# Tuning a nanobody against a BrnT family toxin

This site on a BrnT family toxin from Hyphomicrobiales mixes aromatic rings, charges of both signs and exposed backbone. A binder has to cover the greasy surfaces while supplying partners for the polar groups that it takes away from water.

Target sequence: MQHKYTWDEPKRVSNIEKHGIDFQDAVEVFSDPDALSFRSSAEHNEDRYLTIGRCNGRVITVVFTWRDEAIRLISARAARKEERQRYGP

Starting nanobody (VHH): QVQLQESGGGLVQAGGSLRLSCKASGITVRGAPNTWYRQAPGKERELVALILQNDFKDTVDSVKGRFTISRDNVQNTVYLEMNNLKPEDTAVYYCNALIFRSGASYWGQGTQVTVSS

Residues are numbered sequentially along each chain, not by an antibody scheme. All structures and binding changes here come from computer prediction, not measurement.

At the start, the nanobody's Pro33, Thr35, Tyr37, Leu47, Leu50 and Leu52 surround the target's Trp66. CDR2 also reaches the target's Ser37 to Arg39 and Tyr49, while CDR3 lies along the target's Lys4. Each variant alters the running best, initially this design.

## R30G, L50R and F56L

For predicted binding, R30G in CDR1 with L50R and F56L in CDR2 is strongly detrimental. No reliable pose emerges, so only the old contacts are known. The binder's Arg30 forms a salt bridge with the target's Asp34, Leu50 rests against Tyr49 and Trp66, and Phe56 covers Ser37 to Arg39 and Tyr49. Removing a charge pair, burying a charge and shrinking a ring could each contribute.

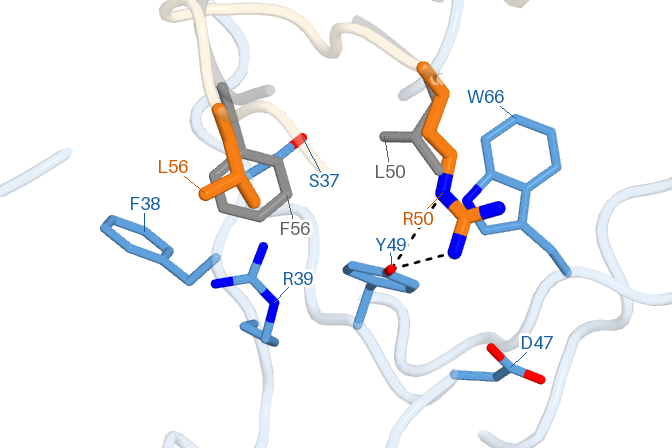
F56L and L50R near the target's Arg39, Tyr49 and Trp66, with old side chains gray, new ones orange and target residues blue. In every panel, a dashed line is a polar contact in that particular model; a bond that most other predictions lack is treated as absent in the text.

## L50Y and S105Q

The L50Y and S105Q variant's computed affinity is far lower than that of the running best, and its placement is uncertain. Tyrosine may crowd the space that the binder's Leu50 fills beside the target's Tyr49 and Trp66. However, glutamine also lengthens CDR3's Ser105 next to the target's Lys4.

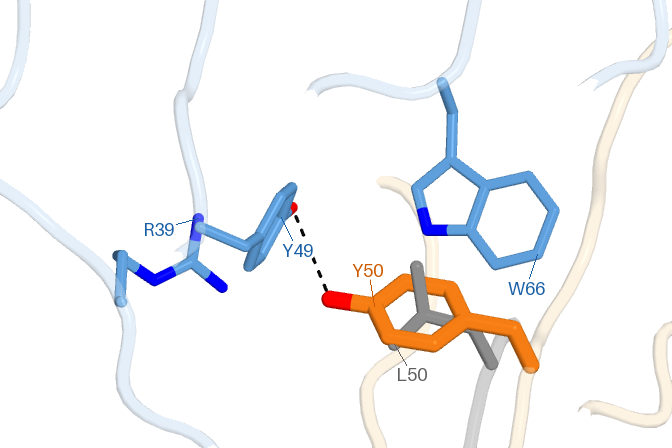
L50Y beside the target's Arg39, Tyr49 and Trp66.

## L52R

Variant L52R brings a large predicted affinity loss and no dependable pose. In the running best, this CDR2 leucine lies against the target's Ser37 and Trp66. A long, charged arginine probably fits poorly in that largely nonpolar space.

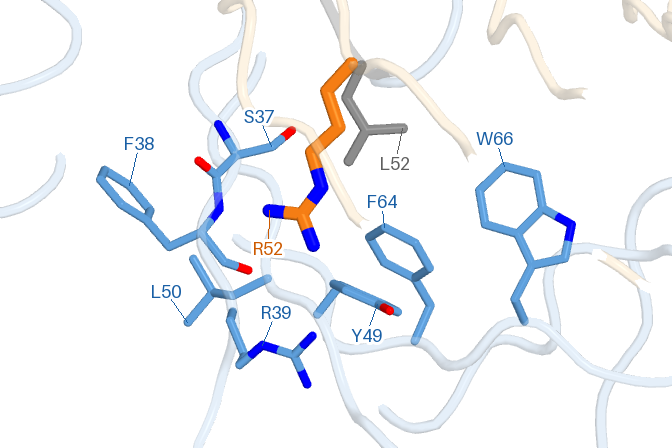
L52R, laid onto the earlier design's pose, near the target's Ser37, Phe64 and Trp66.

## D58G

For modelled binding, D58G is highly detrimental, leaving the pose unresolved. CDR2's Asp58 makes a salt bridge with the target's Arg39 and a hydrogen bond to Tyr49. Glycine offers neither and loosens the backbone, which apparently outweighs any relief from repulsion by the target's Asp47.

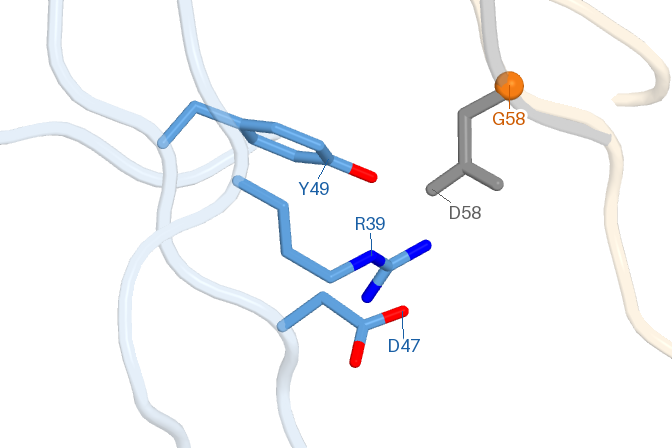
D58G, laid onto the earlier design's pose, with the target's Arg39, Asp47 and Tyr49.

## F100P

The F100P variant's predicted affinity is higher than that of the running best. CDR3's Phe100 only grazes the target's Tyr5 and Ser31. Pro100 settles against Phe30 and Ser31, and its backbone hydrogen-bonds to Tyr5. Proline restricts the backbone and may favor this loop shape. The gain comes although the binder's Arg30 loses its salt bridge. F100P is carried forward.

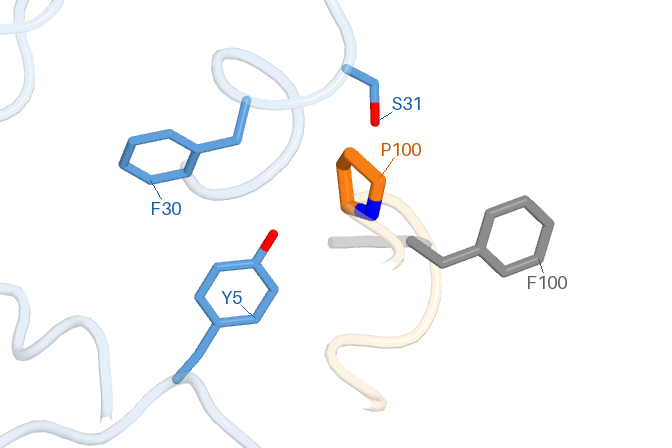
F100P with the target's Tyr5, Phe30 and Ser31.

## P100F, G103S and S105A

Variant P100F, G103S and S105A, all in CDR3, gives approximate parity in predicted affinity. Ser103 loses glycine's backbone hydrogen bond with the target's Lys4, and Ala105 only brushes that residue. Phe100 gives up the bond to the target's Tyr5 but meets Val27, Glu28 and Ser31, while the binder's Arg30 regains its salt bridge. These shifts may cancel, and the running best stays.

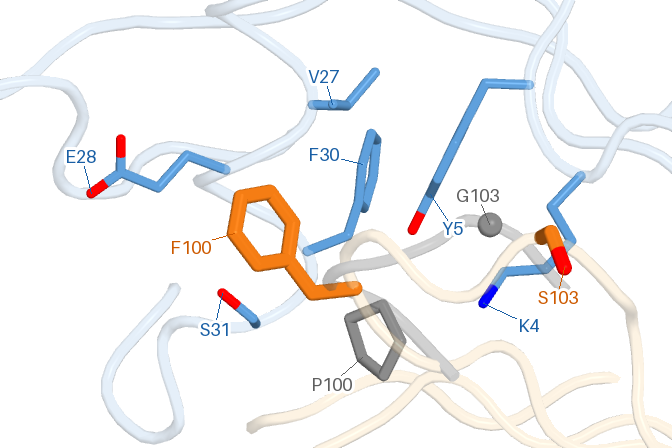
P100F and G103S near the target's Lys4, Tyr5, Val27, Glu28 and Ser31.

## K57T and G103D

For predicted binding, K57T with G103D is beneficial. CDR2 position 57 makes no lasting target contact with either side chain. Asp103 keeps the backbone pairing with the target's Lys4 and adds hydrogen bonds to His3 and the backbone of Lys4 and Tyr5, although the binder's Pro100 loses its own bond to Tyr5. A short carboxylate suits backbone NH groups, making Asp103 the likelier contributor, but neither change is tested alone. Both are kept.

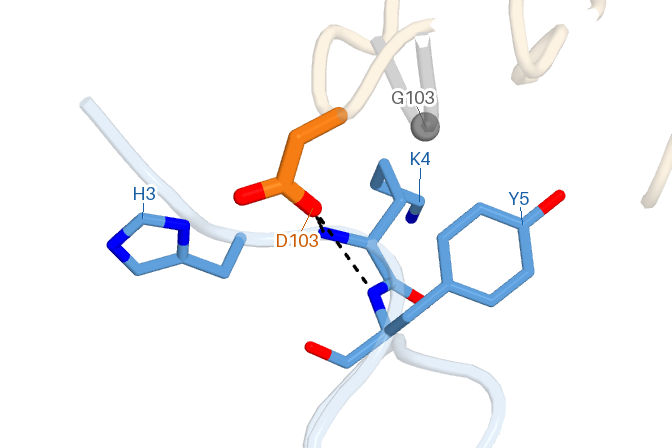
G103D with the target's His3, Lys4 and Tyr5.

## G31L, L98H and R101Y

With G31L in CDR1 and L98H and R101Y in CDR3, expected affinity is about the same as that of the running best. The binder's positions 31 and 101 only skim the target before and after. His98 keeps leucine's contact with the target's Lys4 and hydrogen-bonds to the backbone of Glu69, but the framework's Arg45 loses its salt bridge to that glutamate. The trade seems even, and the changes are dropped.

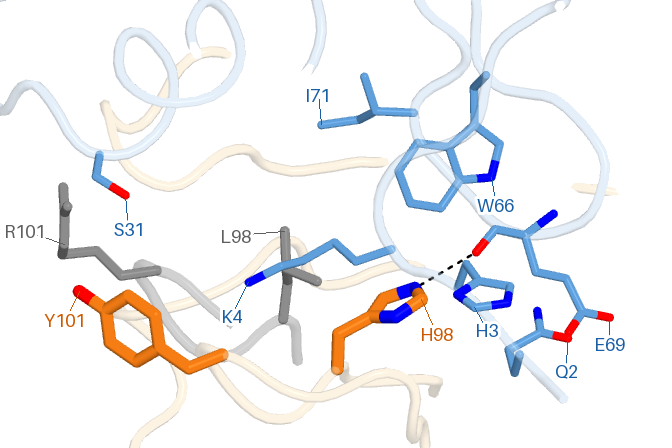
L98H and R101Y near the target's Lys4, Ser31 and Glu69.

## T35Q and D103E

Variant T35Q with D103E gives a predicted affinity loss. CDR1's Gln35 still contacts the target's Trp66, though the binder's Leu52 no longer does. Glu103 keeps aspartate's charge but loses its hydrogen bonds to the target's His3, Lys4 and Tyr5. The extra methylene may misplace the carboxylate, although T35Q could share the cost.

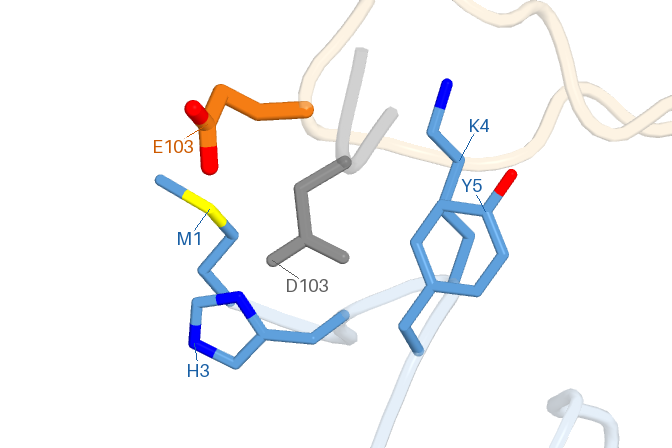
D103E with the target's His3, Lys4 and Tyr5.

## T59I, P100Q and S105T

For computed binding, T59I, P100Q and S105T together are detrimental. CDR2 position 59 stays out of steady contact, and Thr105 meets the target's Lys4 as serine does. Where proline now only grazes the target's Ser31, Gln100 hydrogen-bonds to Tyr5, Ser31 and the Phe30 backbone. The binder's Asp103, however, loses its bond to the Tyr5 backbone. New hydrogen bonds need not help, since polar groups first have to shed water.

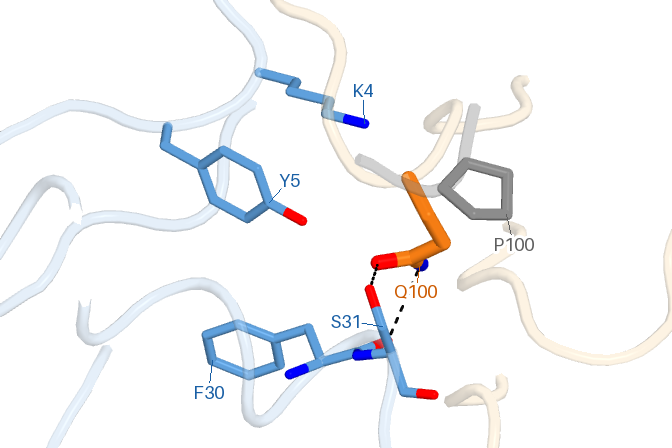
P100Q with the target's Tyr5, Phe30 and Ser31.

## F56D and D103F

The F56D and D103F variant's predicted affinity is far below that of the running best, with no trustworthy pose. A small acid replaces the ring covering the target's Ser37 to Arg39 and Tyr49, while a ring replaces the acid bonded to the target's N-terminal segment. Either mismatch could be enough.

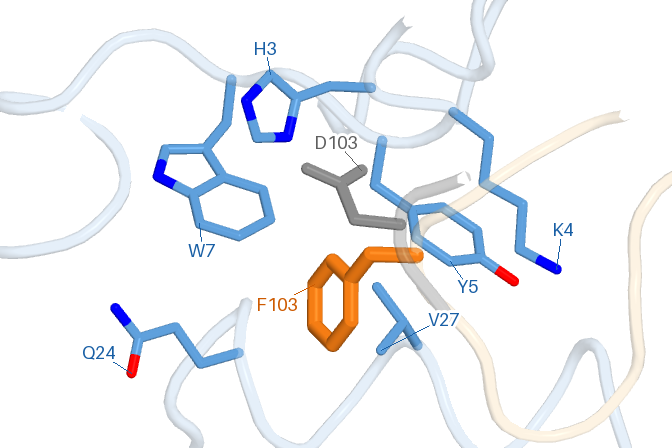
D103F near the target's His3, Lys4, Tyr5 and Trp7.

## Q53T and P100L

Variant Q53T with P100L shows a large loss of predicted affinity. CDR2's Gln53 lies along the target's Phe30 to Asp32 and hydrogen-bonds to the backbone of Val29 and Asp32, whereas Thr53 bonds only to that of Phe30. Leu100 contacts the target's Ser31 and bonds to Lys4 through its backbone, but the binder's Asp103 loses its bond to Tyr5. These shifts do not clearly explain so large a drop.

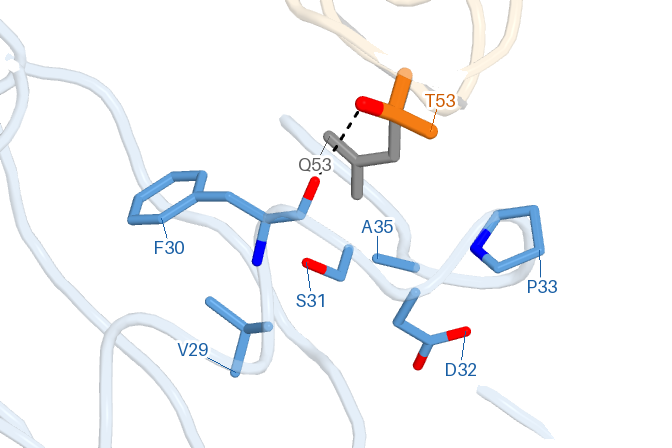
Q53T with the target's Val29, Phe30, Ser31 and Asp32.

## N54Y

For predicted binding, N54Y is strongly detrimental. CDR2's Asn54 hydrogen-bonds to the target's Ser37 and the Ala35 backbone, whereas Tyr54 merely leans on Leu36. The compact amide seems to satisfy polar groups that a bulky ring cannot.

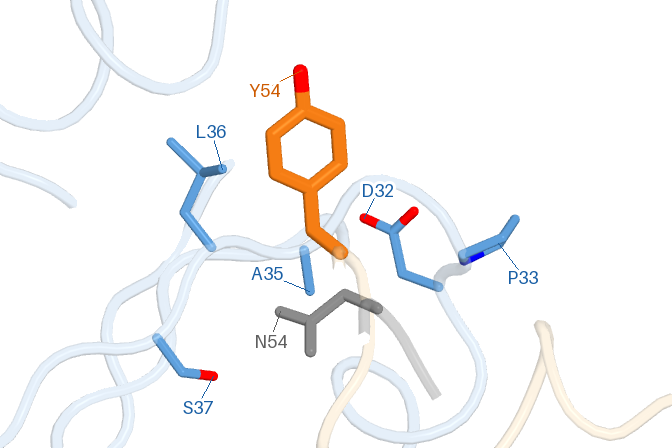
N54Y with the target's Ala35, Leu36 and Ser37.

## P33I, Q53V and S102R

The P33I, Q53V and S102R variant's modelled affinity exceeds that of the running best. In CDR1, Ile33 presses against the target's Phe30 and Trp66, which proline only brushes. Val53 exchanges glutamine's hydrogen bonds for nonpolar contact with the target's Pro33, so those bonds appear dispensable. Arg102 has no steady partner, losing serine's faint contact with the target's Tyr5.

Elsewhere, the binder's Pro100 regains the target's Tyr5 and Phe30, while Asp103 leaves His3. Better hydrophobic packing is a plausible explanation, though no change is isolated. All three are carried forward.

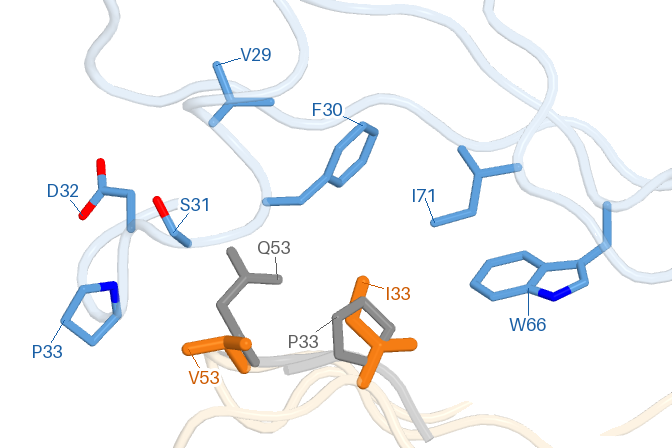
Q53V and P33I near the target's Phe30, Pro33 and Trp66.

## L52F, F56W and R101W

Variant L52F, F56W and R101W gives a steep predicted affinity loss. Phe52 reaches beyond the target's Trp66 to Phe30 and Phe64, and Trp56 keeps phenylalanine's partners while bonding to the Ser37 backbone. Trp101 loosens arginine's contact with the target's Ser31, and the binder's Leu50 loses Tyr49. The larger rings may crowd the interface, but the contacts alone do not explain the drop.

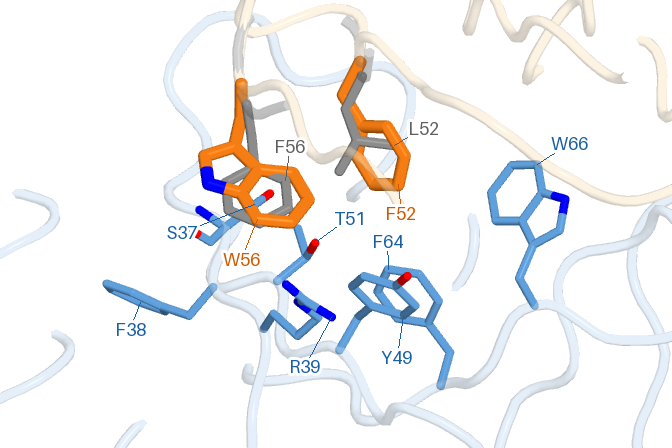
F56W and L52F near the target's Ser37, Tyr49, Phe64 and Trp66.

## L52M, N54D and L98P

For expected binding, L52M, N54D and L98P together are highly detrimental. Met52 adds contacts with the target's Phe30, Ser37 and Phe64. Asp54 still bonds to Ser37 but loses asparagine's bond to the Ala35 backbone. Pro98 stays against the target's Lys4, yet the binder's Pro100 loses Tyr5 and Phe30. A distorted CDR3 or a partly buried charge could be responsible.

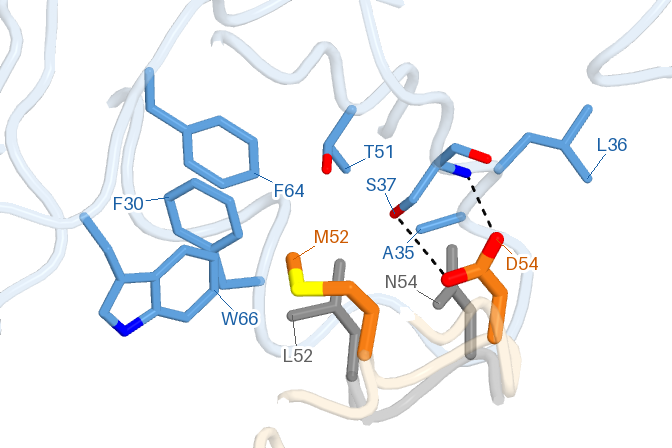
N54D and L52M near the target's Ala35, Ser37, Phe64 and Trp66.

## The best design

The overall best carries P33I, Q53V, K57T, F100P, S102R and G103D. It is predicted to bind far better than the start, with a confidently modelled interface.

Final sequence: QVQLQESGGGLVQAGGSLRLSCKASGITVRGAINTWYRQAPGKERELVALILVNDFTDTVDSVKGRFTISRDNVQNTVYLEMNNLKPEDTAVYYCNALIPRRDASYWGQGTQVTVSS

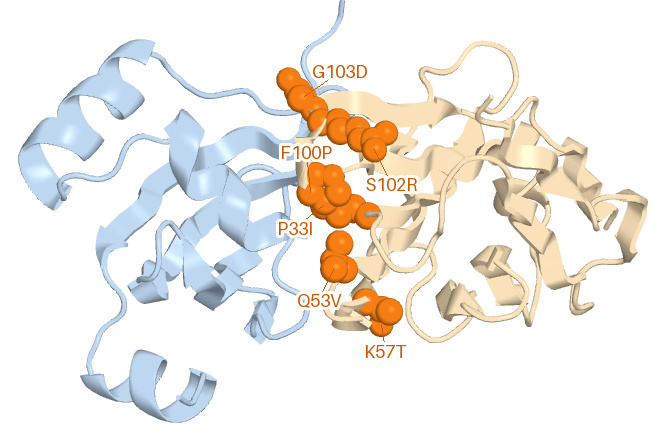
The final complex, with the target pale blue, the binder pale orange and side chains that differ from the start as orange spheres.

## What this target wants from a binder

The predictions favor moderately sized aliphatic side chains around the target's Phe30, Trp66 and Tyr49: the binder's Ile33, Leu50 and Leu52, with Val53 against the target's Pro33. In the framework, Leu47 and Tyr37 also meet the target's Trp66, and Arg45 pairs with Glu69, though none of these is varied.

In CDR2, they favor a small amide at 54 for the target's Ala35 and Ser37, phenylalanine at 56, and aspartate at 58 for the target's Arg39 and Tyr49. In CDR3, they favor proline at 100 and a short acid at 103 against the backbone of the target's Lys4 and Tyr5.

The clearest things to avoid are arginine at 52, tyrosine at 54 and glycine at 58, each unfavorable alone. Larger residues at 50, 52 or 103 and replacements for Phe56 also fare poorly, though that evidence is mostly from combined changes. Extra contacts do not by themselves bring a predicted gain.